# Designing a minibinder for a Bacillales glycosyl transferase

The target is a glycosyl transferase from Bacillales.

Target sequence: MSLPIVFIHRTAEEHVGLCMQQAKYSNPSSRVILIGSPENKYLSTGNTEHFLLSHFYQSAQAFSHVYKHSTSNTYEYNLFCFQRWFILRDFMRNQGIERCCYLDSDVMLFTDISKRYNEEFDDFTFEYTWTTVCDLEKLNQFCDYATKFFRDPLHYETLLQFAKEIGDVPISDMVLFILFHNYALRRKATYGIVANGFFDHNLNCPFAPSCPQADSQDGKKQIYQKAGALFCKITGTTDYLPAHSLHFQGHAKAYIPFFGSQAIPNTDDFMFFDYATCKWVHAEP

Starting binder: SIQEFLNKVREEVKKSGNEFLKVLLDILLVQIFEQFEYNDIEDPEFQKWILKKLERFAKFLEKFQ

Structure prediction before any mutation:
């Protein structure tokens, strides 16, 4: 059974539609679903689906009563980052979906996730909030974990103390993913390297928490193409690693239109993307 | 450079054998990731901010030596 691919996004932004189109292109046998608003229903075209976020909001709203805000981001923004997981869980229960691939609305997916899914993905599940292959059981456990975390002042205040000591780090859903992944699931970090490729953490960030540094241009990861496949080069080596997904965070969203499968040259020529000109240019191996 | 200093911090955490310190480093790096939403790595003020965060963490590690 093919894994549904699920996006959650409240506003009407064109890059969301492009990411959905790319996910469907790479995963033609998968449902591609936007949980969104009336305003962004038009972004679901062709064989993609749209559901109203308001229909799956009840447990997310209940979570707001225990949530404690600790970040410089607005209350509404950070609360919603947590609420997405409750919305996703309620949606999956409603649809009888036992496992899905969740993507942030600025992630371009270049691999067929259903065909690649295997035991390697166990360690990747709940490692990162921008891309995860998650099952309903573990998603429900995460929702419970997050609720208990904010209800128990010992857990919350202990983490807050360490967060202040190491650099005034805000407590976000990514932080709770890290805690859940390490202590509840007891999983090993993959750093996004799974199934012989990268699930990219951030195109704007040429360094990664523990994985080898990728080559970069103008502060962004340098992306190569050959025969329609995309790659990152590992700095100081001759190793090119396939890009299963790229995360176009922040200003990088502007490059999304140039990375769709129909925009990539799809030739045997070895090329890289030049961010200065927004063109694919020949690379010398 | 940022990469050189980060590698040094990673090695100190690895040598410690302390899984909690590894988790704390990952939590710090997630904060740094989030700031690329608003900042460009080529901005010298952003580079200073990143290095300051890593330096603060390195000093925190000295408490465990």
């Amino acid at each position: 059974m093919s894994l549904p691919i699920v996006f959650i996004h409240r506003t009407a932004e064109e890059h969301v539609g492009l990411c959905m189109q790319q996910a469907k292109y790479s995963n033609p046998s998968s449902r591609v679903i936007l949980i969104g608003s009336p305003e962004n229903k038009y972004l679901s075209t062709g064989n993609t689906e749209h559901f109203l976020l308001s229909h799956f909001y009840q447990s997310a709203q209940a979570f707001s009563h225990v949530y404690k805000h600790s970040t410089s981001n607005t209350y509404e923004y950070n609360l919603f980052c947590f609420q997405r997981w409750f919305i996703l869980r309620d949606f999956m229960r409603n649809q009888g979906i036992e496992r899905c691939c969740y993507l942030d609305s600025d992630v371009m997916l270049f691999t067929d996730i259903s065909k690649r899914y295997n035991e390697e993905f166990d360690d990747f599940t709940f490692e990162y909030t921008w891309t995860t292959v998650c099952d309903l059981e573990k998603l429900n456990q995460f929702c419970d974990y997050a609720t208990k975390f904010f209800r128990d002042p010992l857990h919350y205040e202990t983490l807050l103390q360490f967060a202040k000591e190491i650099g005034d780090v805000p407590i976000s859903d990514m932080v709770l993913f890290i805690l859940f992944h390490n202590y509840a699931l007891r999983r090993k970090a993959t750093y996004g390297i799974v199934a012989n490729g990268f699930f990219d953490h951030n195109l704007n960030c040429p360094f990664a928490p523990s994985c080898p540094q990728a080559d970069s241009q103008d502060g962004k990861k340098q992306i190569y193409q050959k025969a329609g496949a995309l790659f990152c080069k590992i700095t100081g080596t001759t190793d090119y690693l396939p890009a299963h997904s790229l995360h176009f965070q922040g200003h990088a969203k502007a490059y999304i239109p140039f990375f769709g499968s129909q925009a990539i040259p799809n030739t045997d020529d070895f090329m890289f993307f030049d961010y200065a000109t927004c063109k694919w240019v020949h690379a010398e191996p | 450079s940022i990469q050189e200093f980060l590698n040094k911090v990673r090695e100190e955490v690895k040598k410690s054998g302390n899984e909690f310190l590894k988790v704390l480093l990952d939590i710090l790096l997630v904060q740094i990731f989030e700031q690329f939403e608003y900042n460009d790595i080529e901005d010298p003020e952003f580079q200073k901010w990143i290095l300051k965060k890593l330096e603060r963490f390195a000093k925190f590690l000295e408490k465990f030596q």

Every structure and binding effect described here comes from computation, not from measurement.

## The binder's central helix

Is Q3->E together with D26->E predicted to harm binding? Yes, the pair is deleterious, so the starting design remains the parent, the best design so far on which each step builds.

In helix 2, the binder's D26 rests against the target's I178. The longer E26 keeps that contact and reaches Y128 and N182 with hydrogen bonds. In helix 1, however, the binder's Q3 touches the target's F207 and Q213, whereas E3 touches only Q213. The binder's F36 also leaves F207. Losing cover on that aromatic ring may outweigh the new bonds, but we cannot separate the two changes.

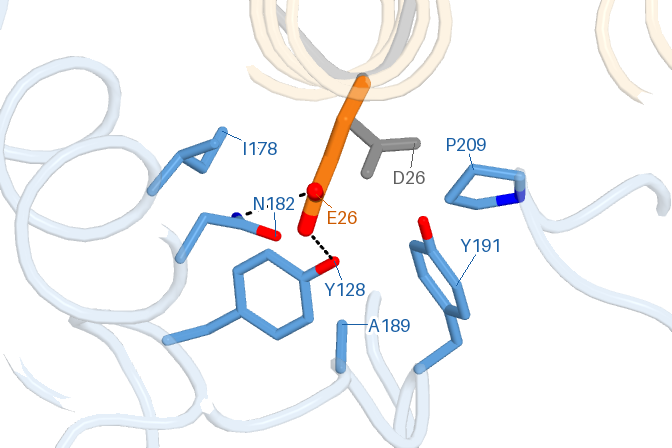
D26->E beside the target's Y128, I178 and N182, with the old side chain gray, the new one orange and target residues blue. Throughout, dashed lines are the polar contacts of just the one model drawn; the text follows the consensus of the predictions, so the two can differ.

Does D26->Q alone give the target a stronger predicted partner than the parent? No, an equivalent one, and the parent stays.

The binder's Q26 lies against the target's I178 just as aspartate does. This position apparently needs no negative charge and has room for a slightly longer side chain.

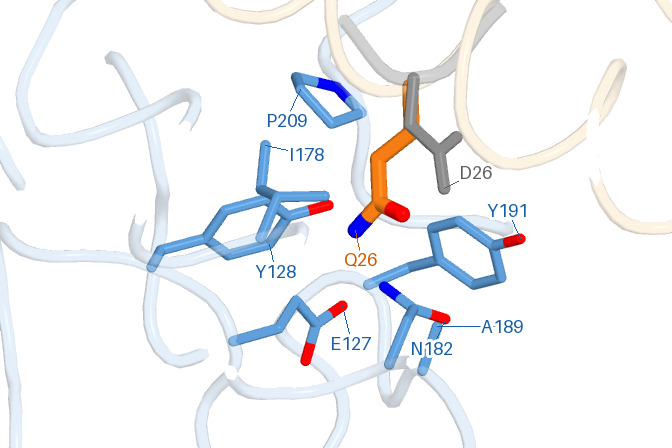
D26->Q near the target's Y128, I178 and N182.

Suppose you are considering ordering F20->Y with F33->Q. Should you expect better or worse binding? Neither; it is about the same, and the changes are left behind.

Both sit in helix 2. The binder's F20 contacts the target's F162, while Y20 only grazes Y183. The binder's F33 nestles among the target's W130, H201, C205 and P209. Q33 keeps the first two, adds N202, and hydrogen-bonds to H201's backbone and, through its own backbone, to Q249. Elsewhere, hydrophobic contacts reshuffle and the binder's R56 loses its salt bridge to the target's D168. Gains and losses may simply cancel.

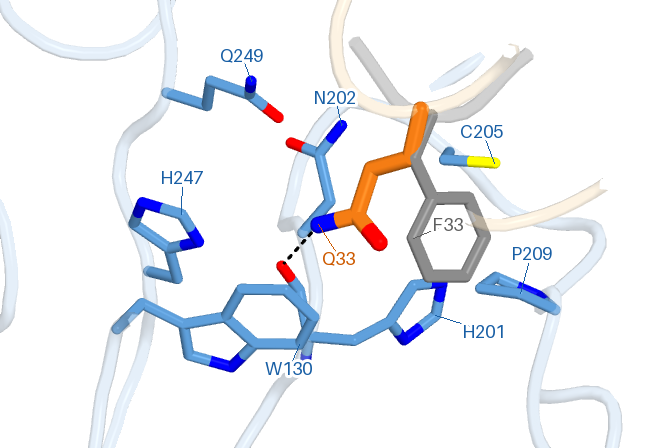
F33->Q among the target's W130, H201, N202 and Q249.

## Helix 3 and the patch around the target's I166

Is F60->Y deleterious in the model? Yes, severely, and it is discarded.

The binder's F60, in helix 3, leans on the target's F162, E165 and I166. With tyrosine, no reliable bound arrangement emerges, so there are no new contacts to inspect. The only addition is a hydroxyl, which may lack room or a hydrogen-bond partner on this largely oily patch.

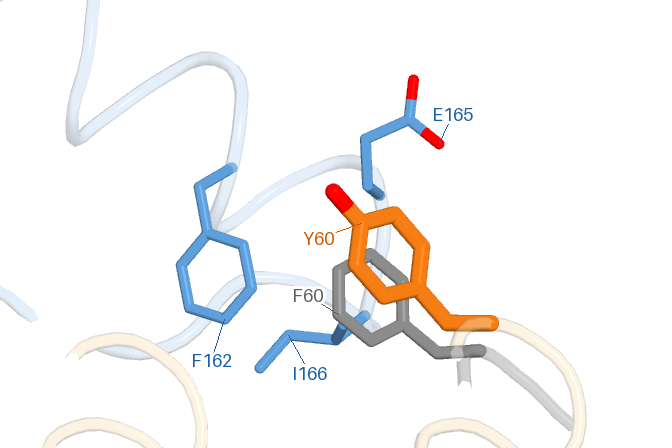
F60->Y with the target's F162, E165 and I166.

Could L24->F with R56->Y make a stronger partner for the target? No, the prediction is a far weaker one, and we keep the parent.

The binder's L24, in helix 2, touches the target's F162 and I166. Its R56, in helix 3, lies along I166 and G167, hydrogen-bonds to K164's backbone and forms a salt bridge with D168. The variant cannot be placed with confidence. Two rigid rings may crowd this patch, though either change alone could be responsible.

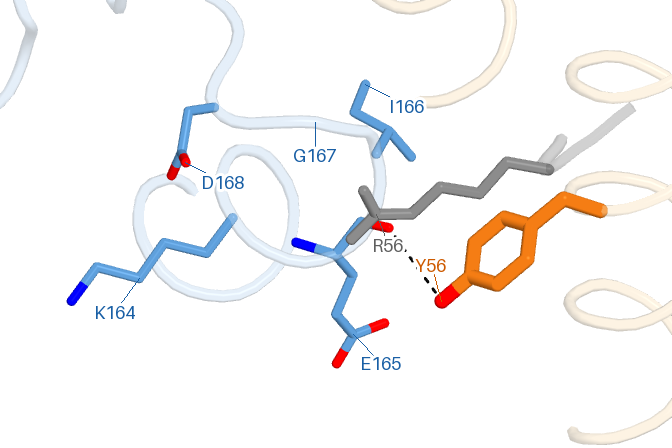
R56->Y near the target's K164, I166, G167 and D168.

If you choose R56->Q alone, does predicted binding rise or fall? It stays about level, so the parent keeps arginine.

The binder's Q56 retains the bond to the target's K164 backbone and the contact with I166, while giving up G167 and the D168 salt bridge. That charge pair therefore seems dispensable, and its loss alone is unlikely to explain the previous step.

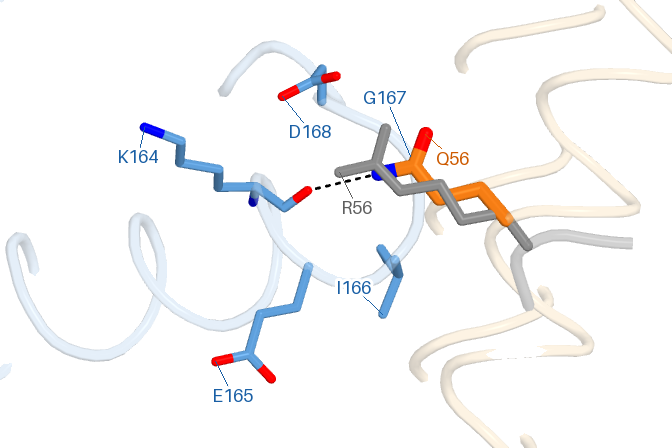
R56->Q beside the target's K164, I166 and D168.

## Helix 2 and the loop that follows

Does E37->D damage predicted binding? Yes, badly, and it is not kept.

Near the end of helix 2, the binder's E37 lies against the target's Q249, hydrogen-bonds to G250's backbone and forms a salt bridge with K253. Aspartate has the same charge but is one carbon shorter. It bonds to N202, N204 and Q249 instead, losing G250 and K253, and the binder's L29 slips off the target's P209. Reach appears to matter here, and fresh hydrogen bonds do not make up the loss.

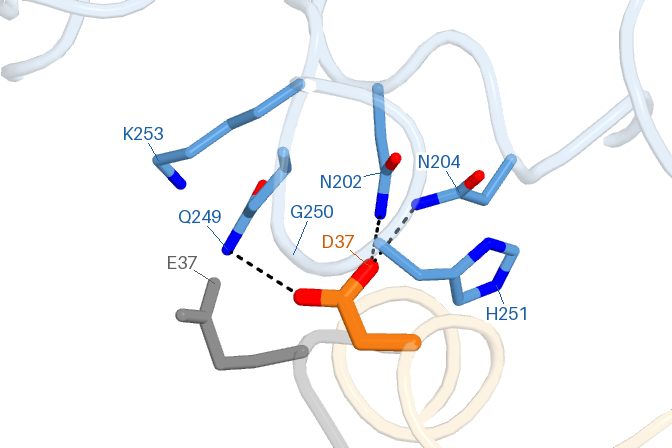
E37->D among the target's N202, N204, Q249, G250 and K253.

Would you expect V30->I with E42->Q to offer the target a stronger partner? The computed answer is a much weaker one, so neither change carries forward.

The binder's V30, midway along helix 2, meets the target's M174 and I178, and I30 adds Y128. In the loop, the binder's Q42 still touches the target's D218, without the like-charge pairing of E42. Both look helpful locally. Yet the binder's F20, V23 and L24 lose the target's F162, N182 and I166, respectively. The extra bulk might displace the helix, but neither change is tested alone.

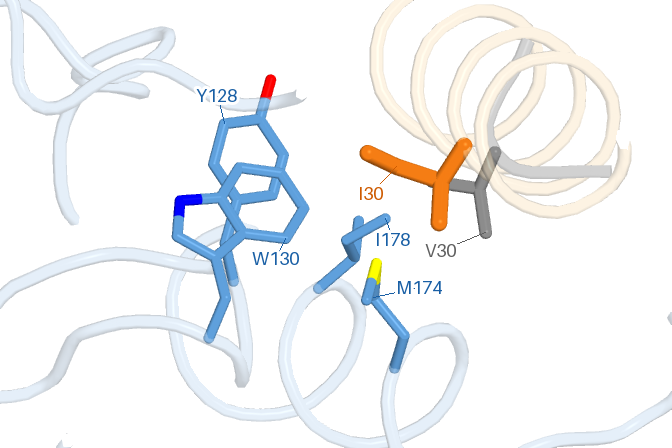
V30->I facing the target's Y128, M174 and I178.

Is an E37->V variant worth ordering over the parent? On the prediction, no; binding drops sharply.

The model finds no convincing complex. Valine at this binder position can neither pair with the target's K253 nor offer a side-chain hydrogen bond to G250. Together with aspartate, it suggests that the site needs both length and a polar, probably acidic, tip.

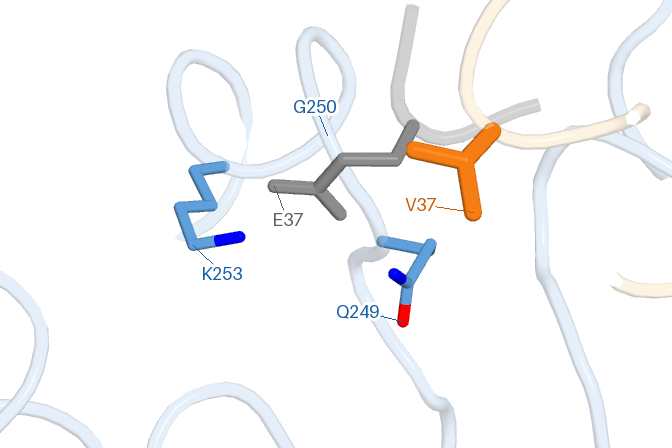
E37->V near the target's Q249, G250 and K253.

Is trimming the binder's loop with I41->V predicted to be harmful? Yes, very much so, and isoleucine stays.

Both I41 and V41 touch the target's G219, so the contacts do not explain this large effect. The missing methyl group might help support the loop, but that is a guess.

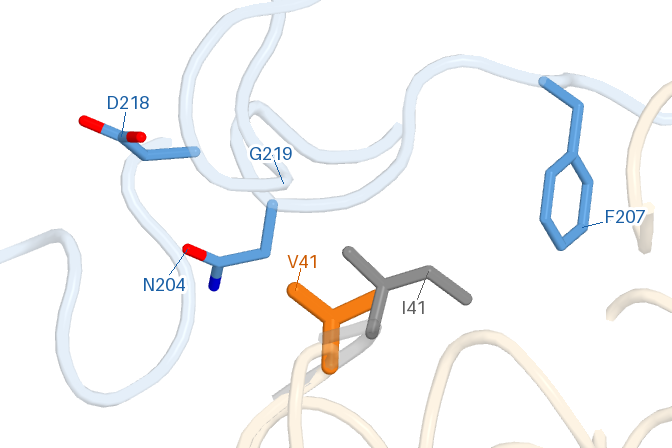
I41->V near the target's F207, D218 and G219.

## Helix 1 and the start of helix 2

Do L6->Y and E19->K give the target a stronger modelled partner? Yes, and this variant becomes the parent.

In helix 1, the binder's L6 touches the target's F207. Y6 keeps that contact, extends to P209 and hydrogen-bonds to its backbone. Aromatic rings generally sit well against proline. In helix 2, the binder's E19 only brushes the target's Y183, whereas the long K19 lies along N182 and Y183 and bonds to N182's backbone.

Elsewhere, the binder's L29 gains the target's F207 as F36 leaves it, and the binder's D26 gains a hydrogen bond to the target's Y191. Both changes plausibly contribute, but the credit belongs to the pair.

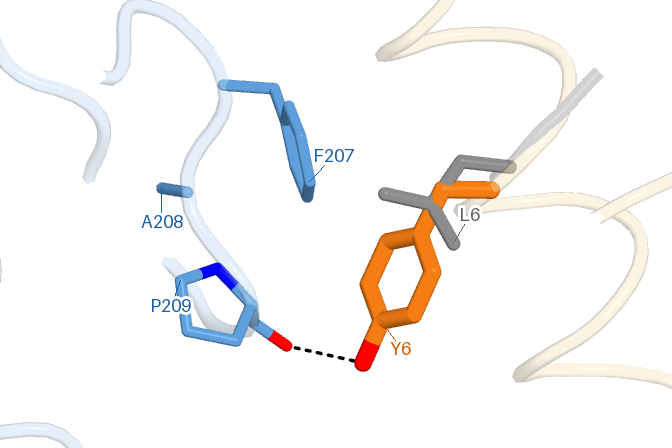
L6->Y beside the target's F207, A208 and P209.

If you now order Q3->M, is binding expected to improve or drop? Neither; it is about the same, and glutamine is retained.

In this parent, the binder's Q3 touches the target's F207 and Q213 and hydrogen-bonds to Q213 and the A208 backbone. Methionine keeps the packing without the bonds. Covering F207, which E3 fails to do in the first step, may matter more than hydrogen bonding here.

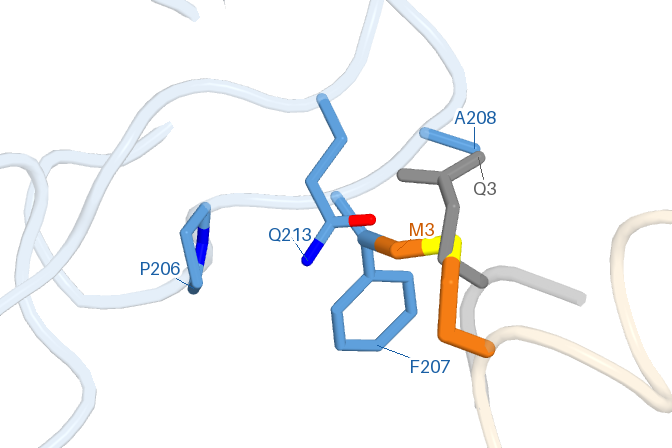
Q3->M with the target's F207, A208 and Q213.

## Around the target's I166 and V169

Is F57->E detrimental to computed binding? Yes, strongly, and the parent stands.

The binder's F57, in helix 3, rests on the target's I166. Glutamate yields no trustworthy binding arrangement. It would put a charge against a hydrophobic side chain, near the target's acidic E165, and might also disturb the binder's own core.

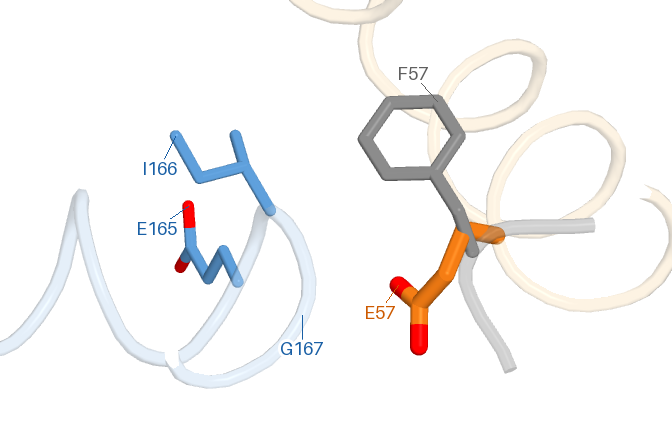
F57->E near the target's E165, I166 and G167.

Does Q31->H make a stronger predicted partner than the parent? Yes, and it is carried forward.

The binder's Q31, in helix 2, contacts the target's V169 and P170 and hydrogen-bonds to D168's backbone. H31 gives up the bond but keeps both contacts, while the binder's K53 settles against the target's G167. A flat ring may suit this valine and proline surface better than a flexible amide.

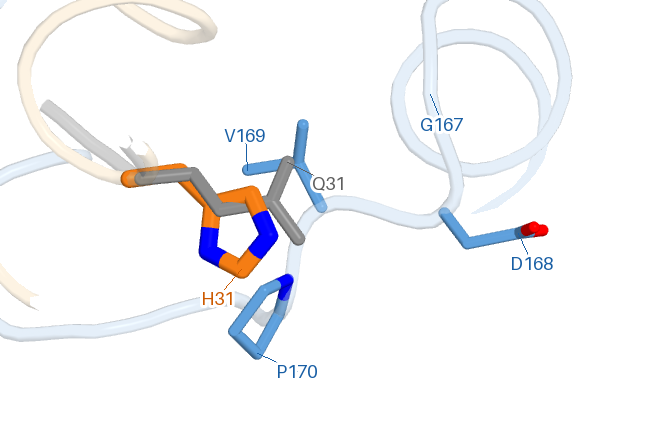
Q31->H beside the target's D168, V169 and P170.

## What this target wants

The best design combines L6->Y, E19->K and Q31->H. It has a confidently modelled interface and is predicted to bind far better than the start.

Final binder: SIQEFYNKVREEVKKSGNKFLKVLLDILLVHIFEQFEYNDIEDPEFQKWILKKLERFAKFLEKFQ

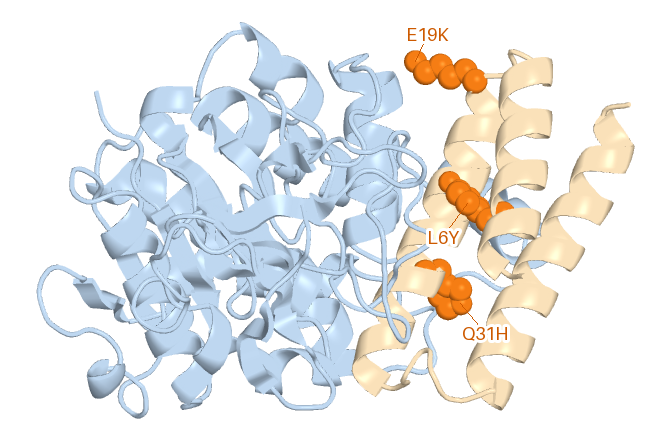
The final complex, with the target pale blue, the binder pale orange and the side chains that differ from the start shown as orange spheres.

The predictions favor hydrophobic cover over the target's F162 and I166, supplied by the binder's F20, L24, F57 and F60, with I27 and V30 continuing along the target's I178. They favor rings beside the target's prolines: the binder's H31 at P170, and its Y6 at P209, tested together with a long K19 reaching N182. Binder position 37 appears to need glutamate's reach to the target's G250 and K253, and position 41 prefers isoleucine to valine.

There is more freedom at binder position 3, which accepts methionine, and at 26 and 56, which accept glutamine. The predictions argue against a hydroxyl at 60, an acid at 57, shorter side chains at 37 or 41, and the pairs E3 with E26, F24 with Y56, and I30 with Q42. At this interface, fit and reach seem a better guide than added hydrogen bonds.